Interviewer: The target is an SDR family NAD(P)-dependent oxidoreductase from Nocardia fluminea.

Target sequence: MNRMQHTVALVTGAAGGMGRAHCRRLAEEGADIIALDIEAAAAELAETSREVESLGRQCITGIADVRDQASLDVAVADGVAALGRLDVIVANAGIYTDLGLSWELSDQAWQRTIDINLTGMWHTVRAAVPALSDGGSVVIVSSTNGIVGGGAAAPHTARHPARVGGAPPPAPPGLRFRQP

Starting minibinder: DSLIVEMHMRALRDEDGNKVLLAKVTVKTDKEVRYFYYYIVIKNGEADIRRISEEEYEEIYKKH

Backbone model:
């Protein structure tokens, strides 16, 4: 049987690119999907939903911008209510990948980079982790080769990450990559 | 020149019942791979993020 049988996965930025690939792969492994993206990507999100359903799995779509806590809370709650559980979170939207420091590998520079990305995923964590099963997973993969989350690339001095309760730095919308 | 950041967080609970994310962050370049570990407590809609050692991560991971 499939490794993800009887599991539910949330994917942000699900309308295209890596997000759609995540949805397809998780569904191939037997997961039902909560697939979220912004309104501008609604048609592409519907295509992702059809792919998941063609694999025999349920797909609940929702319109949410990961920078807007209220819309994300509603979309996540609706998906969890429909599918009954949450086991995996793939935070594909809102990831900041322009580090500006790729050649300087000090621990301080890397910690700042990590803190910015943790801040960027905060809305998703706040919305979804309370529903996440014990032993469930949050997964993020980002790469400068395959730009994720669009081109809002101006780096900022990293914000202090110790208490992430405020708005994170603006993340790019869940843009699909056509070609690097 | 490539940079890949992978984060894997496993959900568990602390002794007080708060949701915790035990995080392993892998950072890869063309020349090296580095690992960073975090213990993140989520309480009252806030996150308290603490960097931990690999040894502490492994102990917590095995326990759960």
């Amino acid at each position: 049987m499939n490794r993800m049988q009887h599991t539910v996965a949330l994917v942000t930025g699900a309308a295209g690119g890596m997000g759609r690939a995540h949805c397809r792969r998780l569904a191939e492994e037997g997961a039902d999907i909560i697939a979220l993206d912004i309104e501008a990507a609604a048609a592409e999100l519907a295509e992702t939903s059809r792919e998941v359903e063609s694999l025999g799995r349920q797909c609940i779509t929702g319109i949410a911008d990961v920078r807007d806590q209220a819309s994300l809370d509603v979309a996540v709650a609706d998906g969890v209510a429909a599918l009954g559980r949450l086991d995996v979170i793939v935070a594909n939207a809102g990831i900041y990948t322009d580090l500006g420091l790729s050649w300087e590998l000090s621990d301080q520079a890397w910690q700042r980079t990590i803190d910015i990305n943790l801040t960027g995923m905060w809305h998703t964590v706040r919305a979804a982790v309370p529903a996440l099963s014990d032993g469930g997973s949050v997964v993020i993969v980002s790469s400068t080769n395959g730009i994720v989350g669009g081109g809002a690339a101006a780096p900022h001095t990293a914000r202090h990450p110790a208490r992430v309760g405020g708005a994170p730095p603006p993340a790019p919308p869940g843009l699909r990559f056509r070609q690097p | 020149d490539s940079l890949i950041v992978e984060m894997h967080m496993r959900a568990l609970r602390d002794e007080d019942g708060n949701k915790v994310l035990l995080a392993k962050v892998t950072v890869k370049t063309d020349k090296e791979v580095r690992y960073f570990y975090y213990y993140i407590v989520i309480k009252n809609g806030e996150a308290d993020i603490r960097r931990i050692s690999e040894e502490e991560y492994e102990e917590i991971y095995k326990k759960h």

Designer: All structures and binding effects here are computed, not measured.

Interviewer: What does changing the binder's alanine 47 to valine do?

Designer: It is predicted to impair binding. Val47, in the fourth strand, keeps alanine's contact with the target's Trp122, adding Leu175 and backbone hydrogen bonds to Gly174 and Arg176. These gains don't explain the decline.

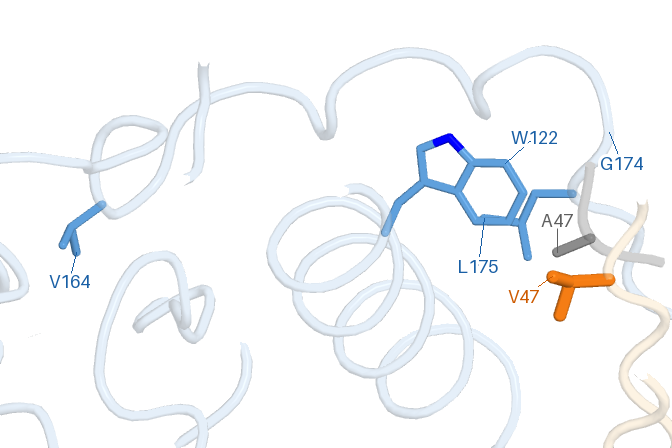
Alanine 47 to valine near Trp122, Gly174 and Leu175, with the old side chain gray, the new one orange and target residues blue. Here and below, any dashes link polar atoms that lie close in one sampled model; the text counts only contacts that most of the models share.

Interviewer: Next come methionine 7 to leucine, arginine 10 to tyrosine, leucine 21 to glutamine and glutamate 46 to methionine.

Designer: Computed binding goes down sharply, and no reliable pose emerges. Met7 lay against the target's Ile114, Asn117 and Ile140, and Leu21 against its Val129. Disturbing those largely hydrophobic contacts may be costly, but no single change can be blamed.

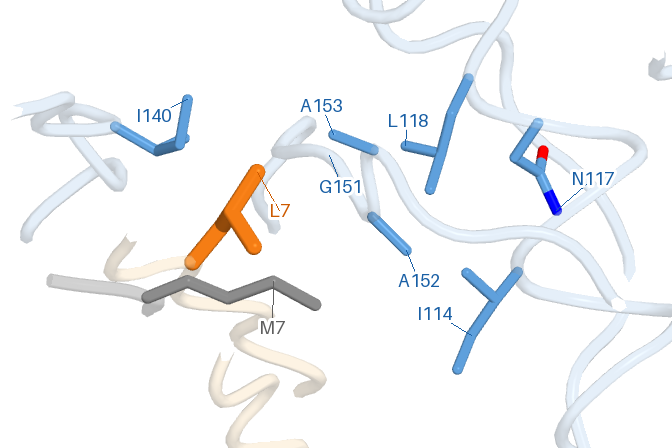
Methionine 7 to leucine near the target's Ile114, Asn117 and Ile140.

Interviewer: What about alanine 11 to leucine with threonine 29 to isoleucine?

Designer: Predicted affinity holds roughly level, so neither is kept. Leu11 preserves alanine's contacts with the target's Leu132, Gly135 and Gly136. Ile29, in a loop, adds the target's Leu105 alongside Trp110, while packing against its Val129 weakens elsewhere.

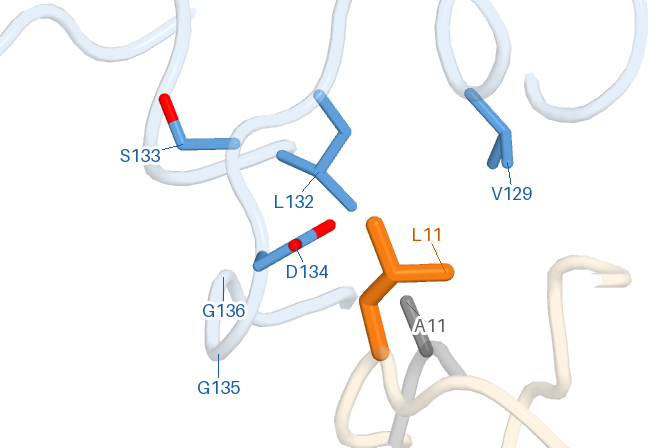
Alanine 11 to leucine near the target's Leu132, Gly135 and Gly136.

Interviewer: And valine 5 to glutamate, arginine 13 to lysine, phenylalanine 36 to lysine and aspartate 48 to tyrosine?

Designer: That variant badly underperforms in silico, with no trustworthy placement. Phe36 covered the target's Trp110 and Ile114, a greasy surface ill suited to charged lysine. But Val5 also paired with the target's Ser142 backbone, and Arg13 with its Asp134, so the cause is uncertain.

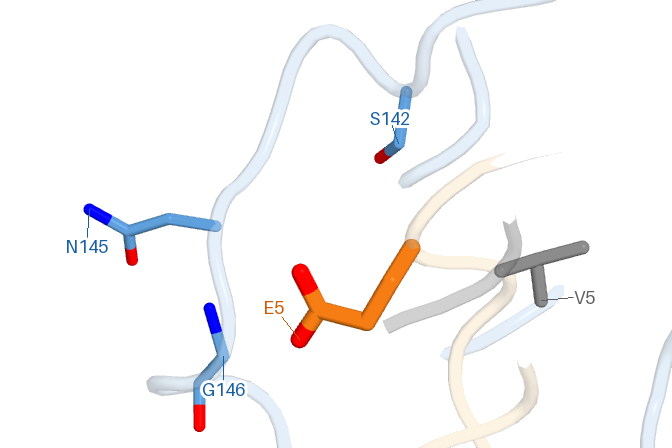
Valine 5 to glutamate near the target's Ser142 and Asn145.

Interviewer: Then serine 2 to asparagine, leucine 3 to phenylalanine, methionine 9 to phenylalanine and arginine 34 to methionine?

Designer: Predicted affinity falls steeply. On the target, Asn2 gains a hydrogen bond to Asn145 and Phe9 reaches Leu118, but Phe3 loses Trp110, and uncharged Met34 cannot keep arginine's salt bridge to Asp107. Those losses may outweigh the gains.

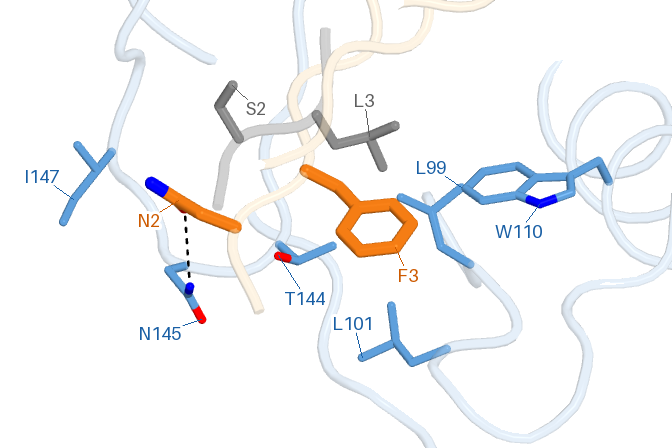
Leucine 3 to phenylalanine and serine 2 to asparagine near the target's Trp110, Thr144 and Asn145.

Interviewer: Suppose serine 2 to asparagine comes with isoleucine 49 to valine.

Designer: Computed binding is essentially unchanged, and the starting design remains the current lead. Asn2 again bonds to the target's Asn145. The shorter Val49 trades the target's Leu118 for Phe177 and backbone bonds with Arg176 and Arg178.

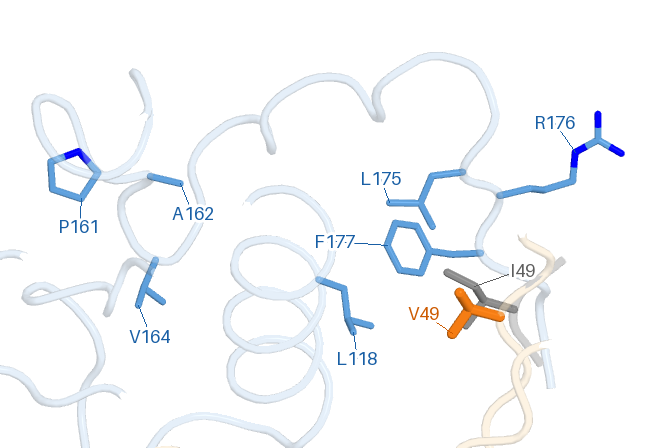
Isoleucine 49 to valine near the target's Leu118, Arg176 and Phe177.

Interviewer: How about leucine 21 to alanine, glutamate 32 to phenylalanine, alanine 47 to methionine and isoleucine 49 to alanine?

Designer: The combination is expected to reduce affinity greatly, and the binder shifts. Phe32 finds the target's Trp110, and Met47 leaves its Trp122 for Val125, Arg126 and Leu175. The new alanines lose most contact with the target's Val129 and Leu118, perhaps leaving that hydrophobic surface poorly covered.

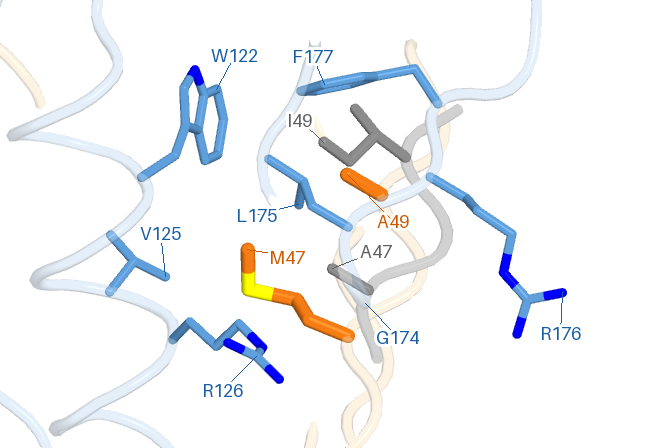
Alanine 47 to methionine and isoleucine 49 to alanine near the target's Trp122, Leu175 and Phe177.

Interviewer: What does leucine 3 to tyrosine do alone?

Designer: It performs about equally in silico and isn't kept. Tyr3 retains the target's Trp110 and Thr144, swaps Leu99 for Leu101 and hydrogen-bonds to the Thr97 backbone. This loop position apparently has room for a ring.

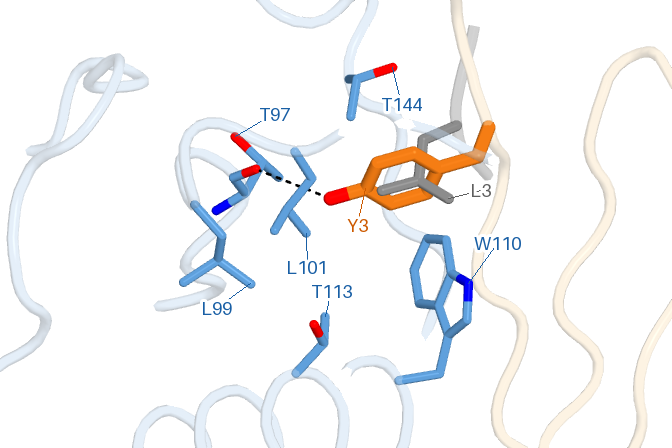
Leucine 3 to tyrosine near the target's Thr97, Leu101 and Trp110.

Interviewer: And isoleucine 4 to leucine with tyrosine 38 to arginine?

Designer: The pair is predicted to improve binding and becomes the current lead. In the third strand, Tyr38 simply rested on the target's Ile114. Arg38 forms a salt bridge with its Asp115, hydrogen-bonds to Gln111 and lies against Leu118, suiting a helix that mixes polar and greasy residues. Leu4 only grazes the target, so arginine is the likelier contributor, though it isn't tested alone.

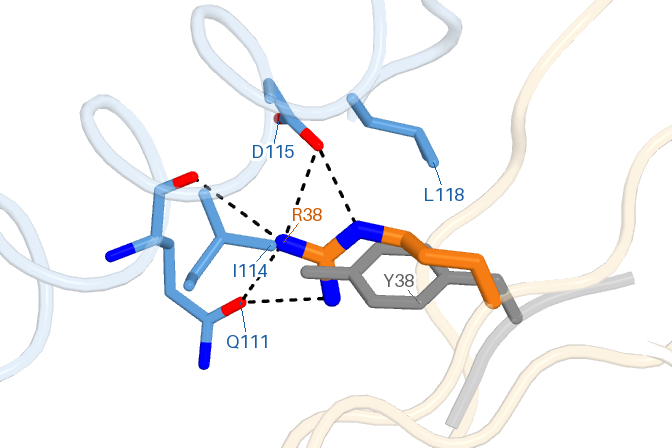
Tyrosine 38 to arginine near the target's Gln111, Asp115 and Leu118.

Interviewer: What follows from leucine 21 to arginine and arginine 51 to glutamine?

Designer: Computed binding goes down, and the pose differs. Arg21 keeps the target's Val129 and adds a salt bridge to Asp134. Neutral Gln51, however, gives up arginine's bridge to the target's Asp115 and hydrogen bond to Gln179. Either change could be responsible.

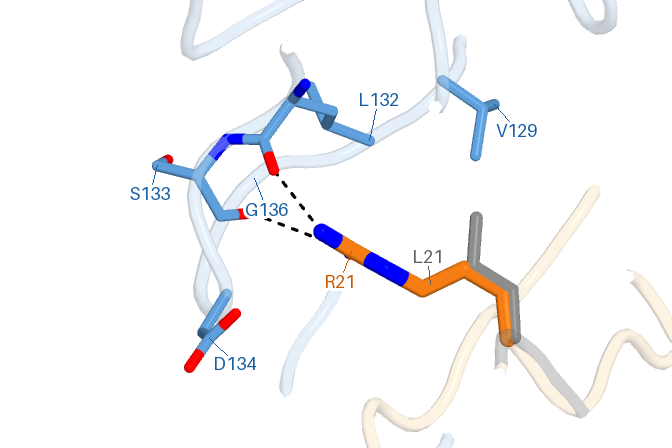
Leucine 21 to arginine near the target's Val129 and Asp134, with the old binder laid onto the new pose.

Interviewer: Take leucine 4 to tyrosine with isoleucine 42 to tryptophan.

Designer: That underperforms the current lead in silico. Tyr4 settles against the target's Val141, and Trp42 spreads from its Trp122 to Val125 and Val129. Meanwhile Val5 loses the target's Ile95 and Arg38 its Leu118, so the added bulk may unsettle packing elsewhere.

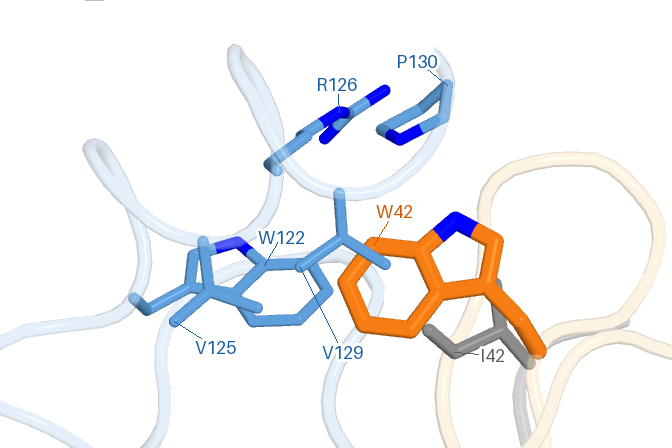
Isoleucine 42 to tryptophan near the target's Trp122, Val125 and Val129.

Interviewer: And alanine 11 to asparagine?

Designer: Predicted affinity falls heavily, leaving no dependable pose. Ala11, in the first strand, touched the target's Leu132 while pairing with the backbone of Gly135 and Gly136. A polar amide probably suits that hydrophobic spot poorly and may disrupt the pairing.

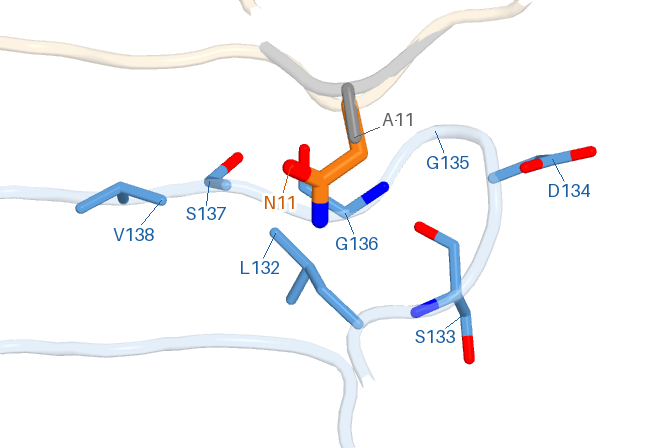
Alanine 11 to asparagine near the target's Leu132, Gly135 and Gly136, with the variant laid onto the earlier pose.

Interviewer: What about leucine 4 to asparagine with threonine 29 to tryptophan?

Designer: Computed binding hardly moves, so the current lead stands. Asn4 gains a hydrogen bond to the target's Ser143, and Trp29 meets its Trp103 as threonine did. Elsewhere, Ile49 loses the target's Leu118, possibly offsetting any gain.

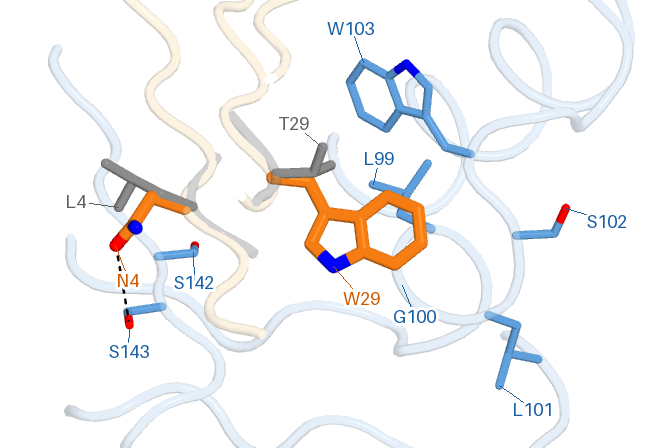
Threonine 29 to tryptophan and leucine 4 to asparagine near the target's Trp103 and Ser143.

Interviewer: How does alanine 11 to leucine fare on its own?

Designer: It is expected to enhance affinity and joins the current lead. The target's Leu132, Gly135 and Gly136 remain its partners, so the contacts alone don't explain the gain. Leucine plausibly buries more hydrophobic surface against Leu132, which would also fit asparagine's poor showing.

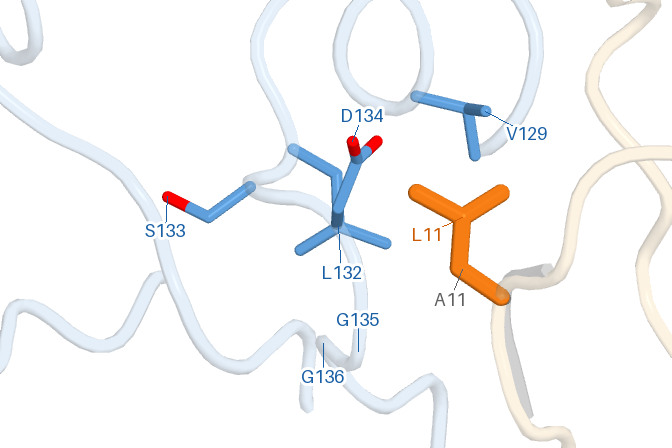
Alanine 11 to leucine beside the target's Val129, Leu132 and Gly136.

Interviewer: Now leucine 3 to isoleucine, histidine 8 to valine, lysine 28 to threonine and isoleucine 49 to valine?

Designer: Predicted affinity rises, and all four are carried forward. Ile3 keeps the target's Trp110 and trades Ile95 for closer contact with Thr144. Val8 takes over histidine's place on the target's Val139, Val49 keeps its Leu118 and Phe177, and Thr28 makes no lasting contact. All four are beta-branched, which may stabilize the binder's strands, but the step doesn't separate them.

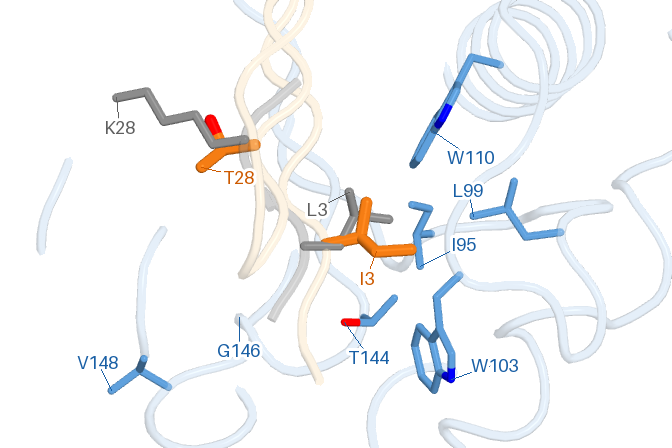
Leucine 3 to isoleucine and lysine 28 to threonine, shown with the target's Ile95, Trp110 and Thr144.

Interviewer: And threonine 29 to isoleucine by itself?

Designer: It is predicted to impair binding. Threonine only brushed the target's Trp110, whereas Ile29 also meets Leu101, Ser102 and Trp103. But Ile3 loses the target's Trp110, Met7 its Ile114, and Arg34 a hydrogen bond to its Leu105 backbone. A similar cost may have masked Leu11's benefit when the two were paired.

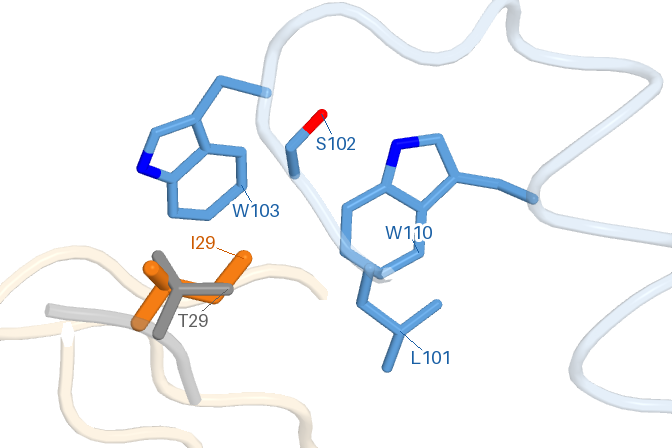
Threonine 29 to isoleucine near the target's Leu101, Trp103 and Trp110.

Interviewer: Which design is best overall?

Designer: The one with Ile3, Leu4, Val8, Leu11, Thr28, Arg38 and Val49. It far outperforms the start in silico, with a confidently modelled interface.

Its sequence: DSILVEMVMRLLRDEDGNKVLLAKVTVTTDKEVRYFYRYIVIKNGEADVRRISEEEYEEIYKKH

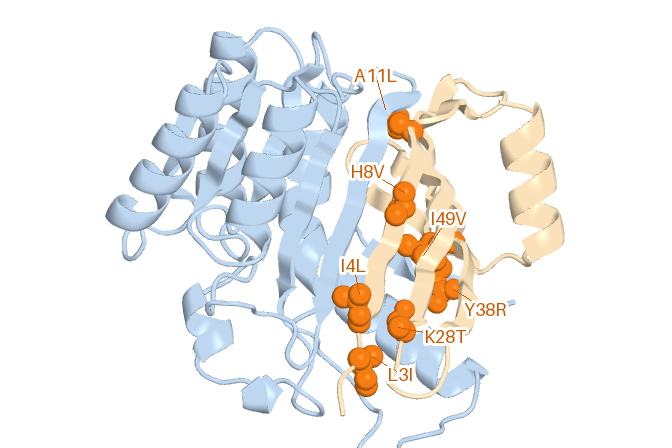
The final complex, with the target pale blue, the binder pale orange and the changed side chains as orange spheres.

Interviewer: What does this target want from a binder?

Designer: The predictions favor a sheet that pairs backbones along two edges: binder positions 3 to 11 with the target's Gly135 to Thr144, and positions 47 and 49 with its Gly174 to Arg178.

They favor hydrophobic side chains between those edges. Ile3, Val27 and Phe36 cover the target's Trp110, Met7 and Val25 its Ile114, Val49 its Leu118, and Ile42 and a small Ala47 its Trp122. Leu11, against the target's Leu132, is the clearest single gain. Around the rim, they favor arginines facing target aspartates: Arg13 at Asp134, Arg34 at Asp107, and Arg38 and Arg51 at Asp115.

They disfavor asparagine at binder position 11, valine at 47 and isoleucine at 29. Less certainly, since those changes came in groups, they disfavor removing the salt bridges, replacing Phe36 with a charged residue or enlarging Ile42. Extra contacts alone often bring no predicted gain, especially when established ones are lost.